# Interface mutations in a minibinder against a CENP-V/GFA domain-containing protein

The starting design was a 90-residue helical minibinder, modelled with its first two helices lying against strands and loops of a CENP-V/GFA domain-containing protein from Sordariomycetes.

Target sequence: MTTKGSCACGAIAYQFEGEAATKALCHCIDCQKWTGGAFTSNAVVPRTAFSVTKGTPRTWDAVGASGKINKHFFCGDCGSSLYTELEVMPDVTCVKAGGLDGGAASLDGVINVEFYTKDRVSYLGEAQDAQQMTHFG

Starting design: GDAELLRKAYNEIFLLLFQVAQDATPEDDEKIKRVSRAFFTGKASKKTLRYAIRETARVRKLEKSGKISKEDIKRMRKEILAELDRRVRQ

Predicted structure:
Amino acid sequence: MTTKGSCACGAIAYQFEGEAATKALCHCIDCQKWTGGAFTSNAVVPRTAFSVTKGTPRTWDAVGASGKINKHFFCGDCGSSLYTELEVMPDVTCVKAGGLDGGAASLDGVINVEFYTKDRVSYLGEAQDAQQMTHFG
Amino acid sequence: GDAELLRKAYNEIFLLLFQVAQDATPEDDEKIKRVSRAFFTGKASKKTLRYAIRETARVRKLEKSGKISKEDIKRMRKEILAELDRRVRQ
């Protein structure tokens, strides 16, 4: 099974094979700023299952206090947030579900984990049965 | 089946590695990279996959009980990582 995504303007396309290894929400402030939403919805997939099939994303390296990089990939033409690569786990790709061609509903189903729940906005509740990670807790 | 075992192991490993990464020493970082490589490229044995699933679930249950300190939970996760690292290096 192939899941496809693209930026809003169509300049960049990508895909991954198989099922996501993990479906995660991240509530951190960085995710909020980068996407303009209250959280990111993520399909975590093996790097070997992921490929860019059209165009070349622009990148931005978010550097944490520890010096570890979270590389962000986006469309330089339309600004769409596409995926990230974590320095600490270089064998996965974190695909932002909002860029999938069916929208975030392409990953419909159980959320396995929510990260940075300390930053979750008060009008949202916990995803059913998801592990809750405060990150600083 | 084997596909279900692999999916469960991937989920547990991603969570474990992310949890340890939050306060990792340089030695922890190297173990994270080796274990991540082995699991996400399909090199970990079925025995290692089952170990990962069992032990991460055990620590999660202890954490939910509220009876174990946060520091002891962190130590237990690093111990799981160390054992996974020994297994994938064999």

On binder helix 1, Phe14 sat among target Thr22, Val44, Met89 and Phe115, while its neighbours Leu17 and Phe18 also met target Met89. Helix 2 contributed salt bridges from Asp29 to target Lys68 and from Arg37 to target Asp91, and helix 3 reached target Gln131.

All structures were predicted, and effects on binding were inferred from these computed interfaces rather than measured. Each round was built on and compared with the parent sequence, the best design up to that point.

## 1. Arg7Trp/Gln22Asn

On binder helix 1, Arg7 grazed target Ala21, and Gln22 grazed target His135. With both replaced, predicted binding was essentially unchanged, and the parent sequence was retained. Trp7 lay across target Glu19, Ala20 and Ala21, and Asn22 met target Gly137, but these added contacts brought no net benefit.

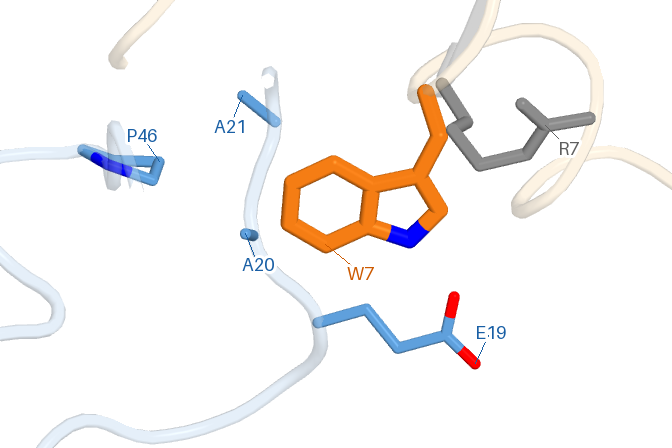
Arg7Trp near target Glu19, Ala20, Ala21 and Pro46, with the old side chain gray, the new one orange and target residues blue. These views use one predicted model apiece and draw its polar contacts as dashes; the text follows the consensus of the predictions, so the two can differ.

## 2. Arg60Gln

Arg60, on binder helix 3, hydrogen-bonded to target Gln131. Glutamine was expected neither to help nor to hurt and was not kept. It only brushed Gln131, suggesting that the bond mattered little. Elsewhere, binder Tyr10 reached target Pro46, while binder Ala21 lost contact with target Val88.

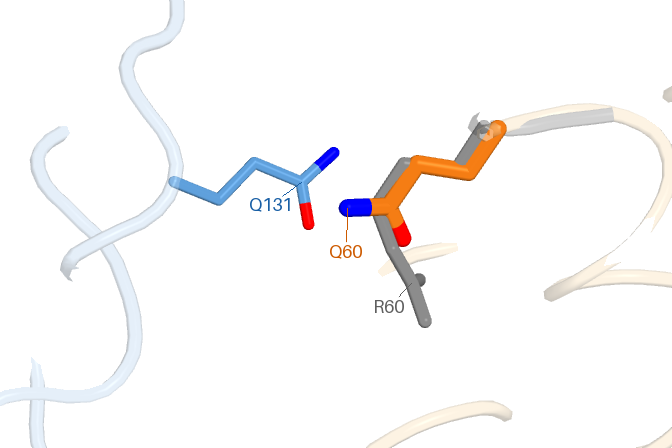
Arg60Gln beside target Gln131.

## 3. Asp29Leu

Binder Asp29, on helix 2, formed a salt bridge with target Lys68. Leucine left predicted binding about the same, so aspartate stayed. Leu29 rested against target Lys68 and Val88, perhaps trading charge pairing for nonpolar contact of similar value.

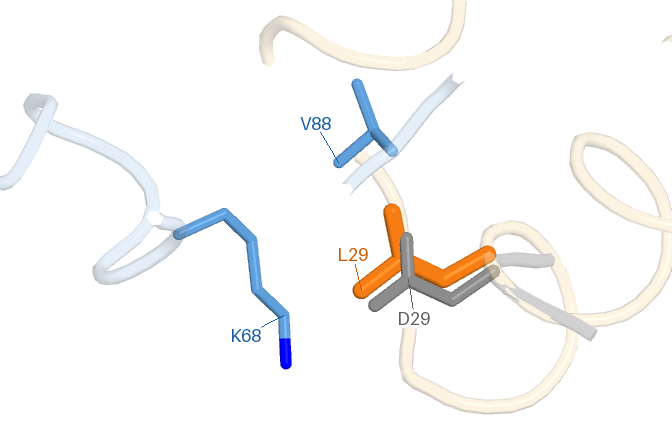
Asp29Leu with target Lys68 and Val88.

## 4. Phe18Tyr/Arg60Met

Binder Phe18 touched target Met89, and binder Arg60 bonded to target Gln131. The double mutation was predicted to be neutral and was set aside. Tyr18 contacted target Phe115 as well as Met89, while Met60 leaned on Gln131 without a hydrogen bond. Their separate effects were not resolved.

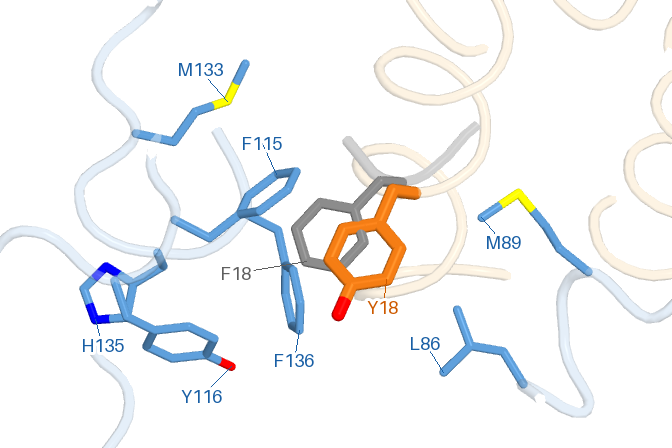
Phe18Tyr among target residues including Leu86, Met89, Phe115 and Phe136.

## 5. Ser36Met

The small Ser36 on binder helix 2 hydrogen-bonded to target Asp91. Methionine was predicted to destabilize the complex and was rejected. It contacted target Asp91 and Val92, but the hydrogen bond disappeared, as did the salt bridges made by binder Asp29 and Arg37. The longer side chain may have disturbed the seating of helix 2.

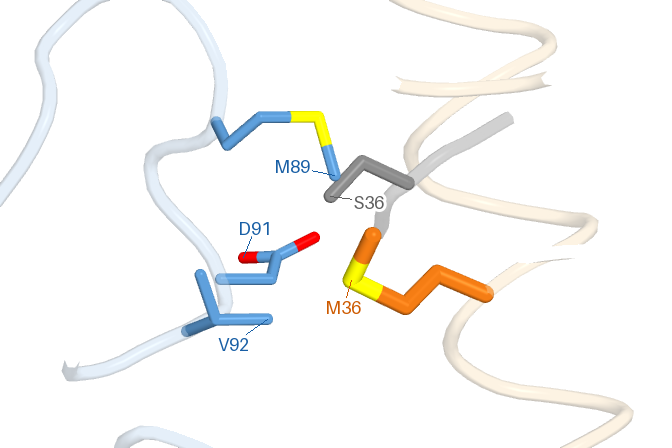
Ser36Met beside target Met89, Asp91 and Val92.

## 6. Arg60Ala

This mutation truncated the binder side chain that bonded to target Gln131. Predicted binding held steady, and the parent sequence stood. Ala60 had no persistent target contact, further evidence that this helix 3 interaction was dispensable.

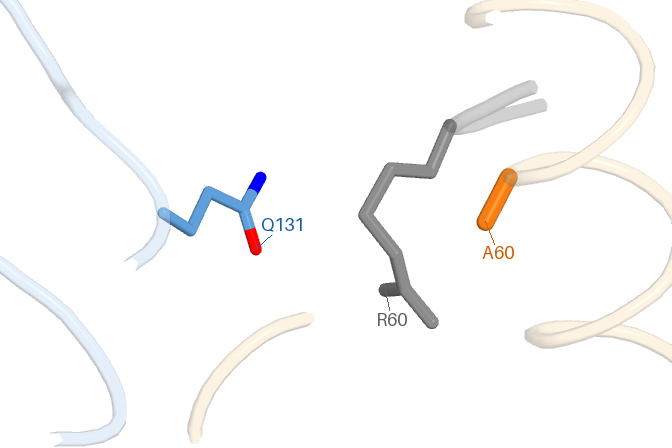
Arg60Ala and target Gln131.

## 7. Asn11His

Asn11, on binder helix 1, hydrogen-bonded to target Thr22 and touched target Asn112. Histidine improved predicted binding and was carried forward. It preserved both interactions and added packing against Thr22, while binder Tyr10 gained contact with target Pro46. The imidazole ring probably supplied more contact surface while still satisfying a polar partner.

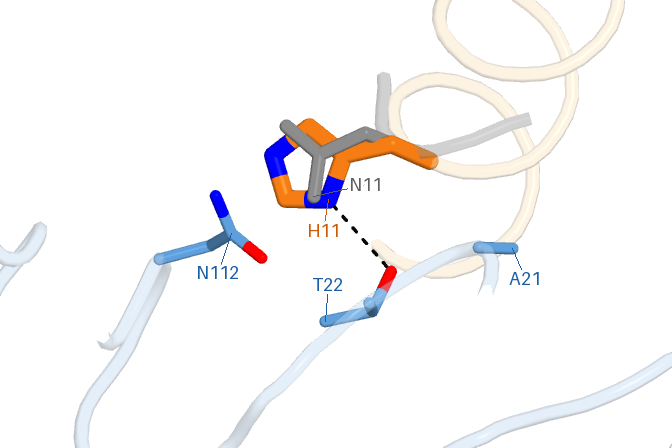
Asn11His with target Ala21, Thr22 and Asn112.

## 8. Tyr10Met

In the new parent sequence, binder Tyr10 lay against target Ala21 and Pro46. Methionine was predicted to stabilize the complex and was adopted. It kept both partners, and binder Arg7 now settled against target Ala21 and hydrogen-bonded to its backbone. A flexible nonpolar chain may have fitted these small residues better than a rigid ring, leaving room for the arginine.

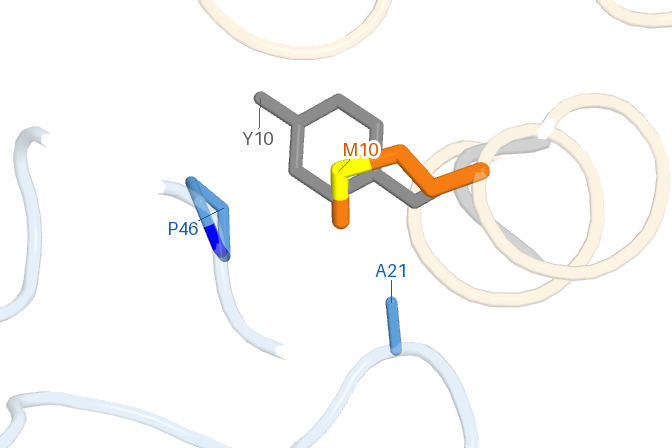
Tyr10Met against target Ala21 and Pro46.

## 9. Leu15Ile/Leu17Gly

On binder helix 1, Leu15 contacted target Val113 and Phe115, and Leu17 contacted target Met89. Together the mutations were expected to help, and both entered the parent sequence.

Ile15 additionally reached target Met133, whereas Gly17 scarcely met Met89. Binder Ile32 and Ser36 now touched that methionine, and binder Phe14 reached target Cys94. Binder Ser36 and Arg37 lost their hydrogen bonds to target Asp91, and Arg60 loosened from target Gln131. Removing the leucine side chain may have let helix 2 close around Met89, but neither mutation was tested alone, so neither could be credited.

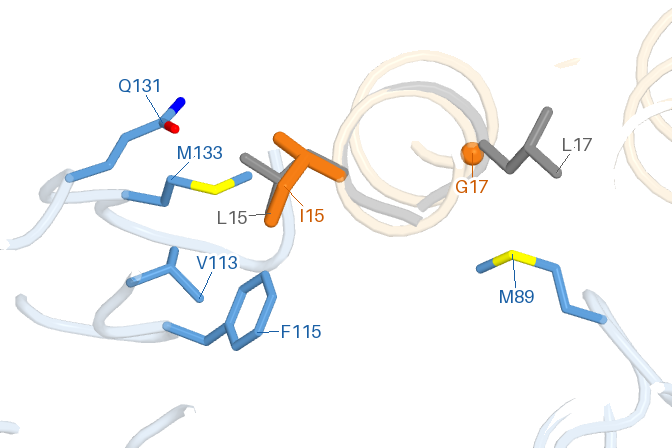
Leu15Ile/Leu17Gly with target Met89, Val113, Phe115, Gln131 and Met133.

## 10. Lys33Trp

Lys33, on binder helix 2, rested on target Pro90. Tryptophan made no appreciable difference to predicted binding and was dropped. It kept that contact and hydrogen-bonded to the backbone of target Glu87 and Val88. Binder Ile32 lost contact with target Met89, however, possibly cancelling the gain.

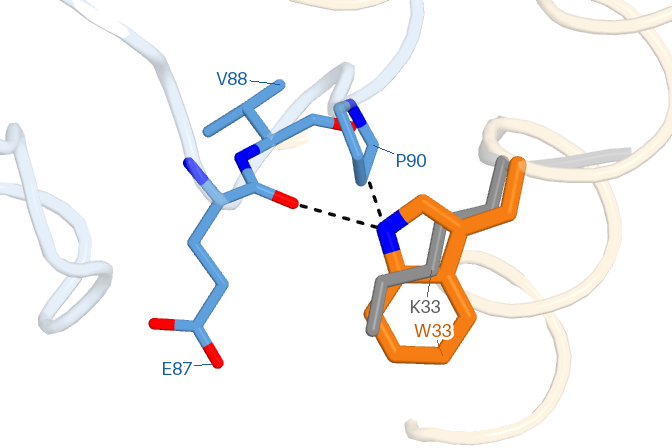
Lys33Trp beside target Glu87, Val88 and Pro90.

## 11. Arg60Gln

By this round, binder Arg60 only skimmed target Gln131. Glutamine again left predicted binding unchanged, and arginine remained. The new contact was equally faint, so there was probably little to gain or lose.

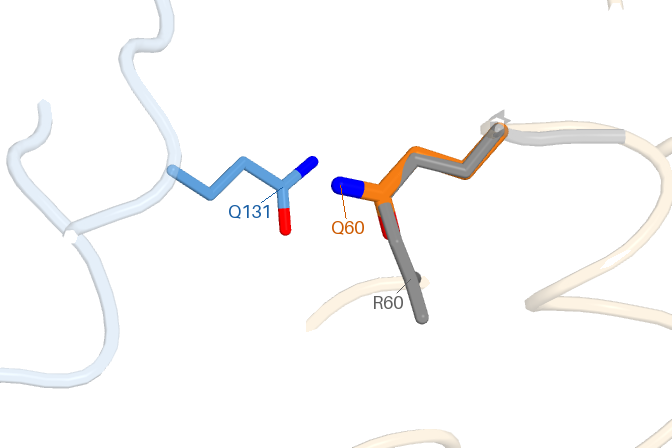
Arg60Gln near target Gln131.

## 12. Arg7Leu

Binder Arg7 lay against target Ala21 and bonded to its backbone. Leucine was predicted to leave the complex about as stable and was not adopted. It touched target Glu19 and Ala21, packing that may have compensated for the missing hydrogen bond.

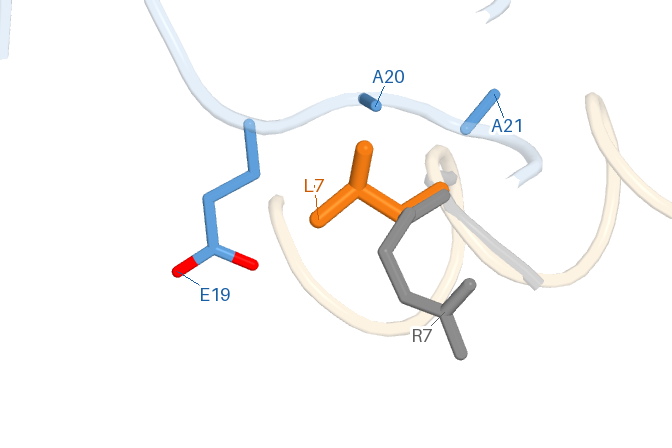
Arg7Leu alongside target Glu19, Ala20 and Ala21.

## 13. Ser36Phe/Arg60Leu

Binder Ser36 now contacted target Met89, while Arg60 had only marginal contact with target Gln131. Predicted binding was reduced, and the pair was discarded.

Phe36 spread over target Met89, Pro90 and Val92, and Leu60 remained marginal. Binder Arg37 regained its backbone hydrogen bond to target Asp91, but binder Phe14 and Ile32 lost target Cys94 and Met89, respectively. Crowding at position 36 seemed the likelier cause, given round 5 and the earlier tolerance at position 60, although this round did not isolate it.

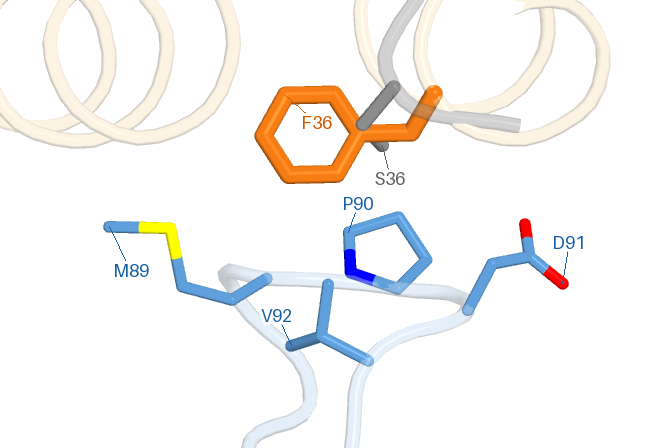
Ser36Phe against target Met89, Pro90, Asp91 and Val92.

## 14. Arg7Lys

This mutation preserved the charge of binder Arg7, which bonded to the backbone of target Ala21. No change in binding was predicted, so the parent sequence was kept. Lys7 instead formed a salt bridge with target Glu19, apparently an even exchange.

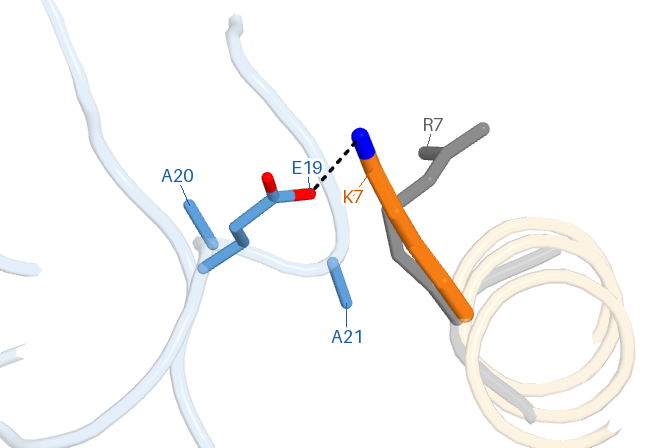
Arg7Lys near target Glu19, Ala20 and Ala21.

## 15. Phe18Leu

Phe18, on binder helix 1, sat among target Leu86, Met89 and Phe136. Leucine was predicted to stabilize the complex and was carried forward. It gave up target Leu86, kept Met89 and Phe136, and reached Phe115. Tyrosine had also reached Phe115 in round 4, where the double mutation brought no gain, so the benefit may have come from how the smaller, branched side chain fitted this hydrophobic patch.

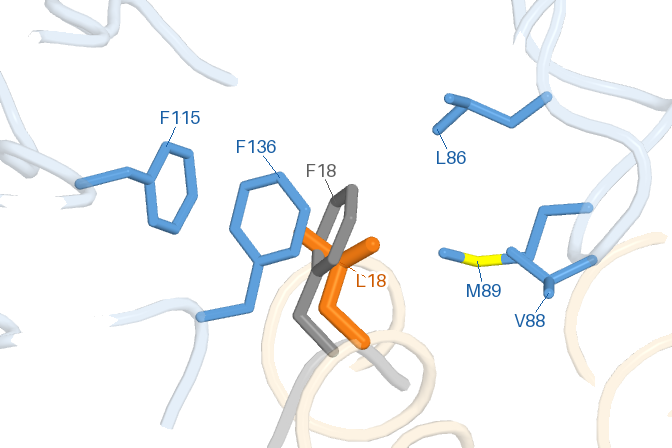
Phe18Leu among target Leu86, Val88, Met89, Phe115 and Phe136.

## 16. Ile15Met

Binder Ile15 contacted target Val113, Phe115 and Met133. Methionine was expected to bind about equally well, and isoleucine stayed. Met15 kept the same partners, suggesting that either nonpolar chain suited these strand residues, although binder Gln19 lost contact with Met133.

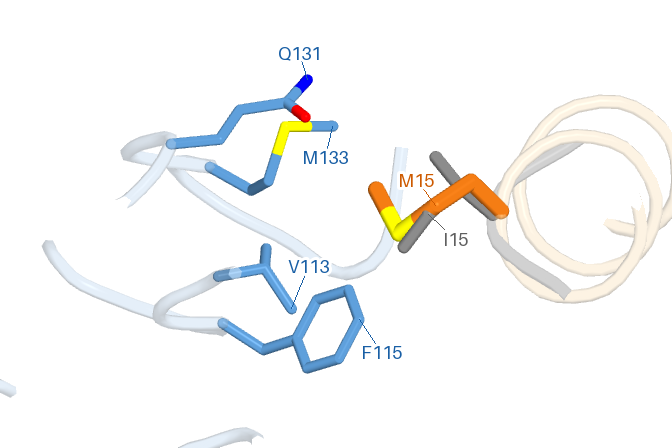
Ile15Met with target Val113, Phe115, Gln131 and Met133.

## Final design and target preferences

The best design carried Tyr10Met/Asn11His/Leu15Ile/Leu17Gly/Phe18Leu. Its predicted binding was greatly improved over the start, and its interface was modelled with confidence.

Final design: GDAELLRKAMHEIFILGLQVAQDATPEDDEKIKRVSRAFFTGKASKKTLRYAIRETARVRKLEKSGKISKEDIKRMRKEILAELDRRVRQ

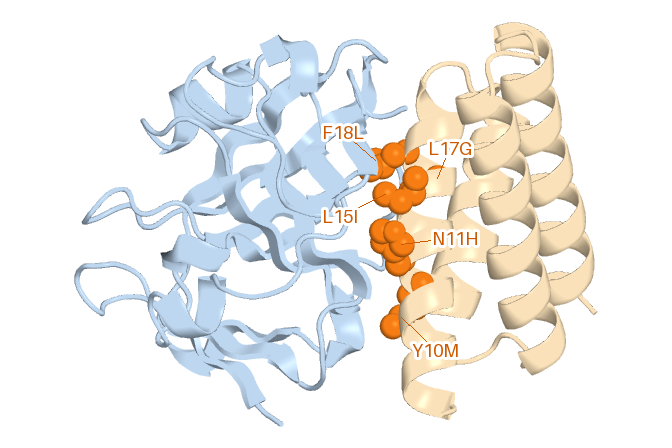
The final complex, with the target pale blue, the binder pale orange and side chains that differ from the start as orange spheres.

The predictions favored a hydrophobic face on binder helix 1, with Phe14 at its centre and Ile15 and Leu18 covering target Met89, Val113, Phe115, Met133 and Phe136. Beside it, they preferred flexible methionine at binder position 10 and hydrogen-bonding histidine at position 11. Glycine at 17 was supported only together with Ile15.

On binder helix 2, Ile32 and Phe40 extended the nonpolar surface and Arg37 paired with target Asp91, although these, like Phe14, were never varied. Binder positions 7, 29, 33 and 60 tolerated substitution without predicted gain, even when new contacts formed. The predictions favored keeping position 36 small and avoiding bulk against the target loop around Met89 and Asp91, where larger side chains were accompanied by lost interactions elsewhere.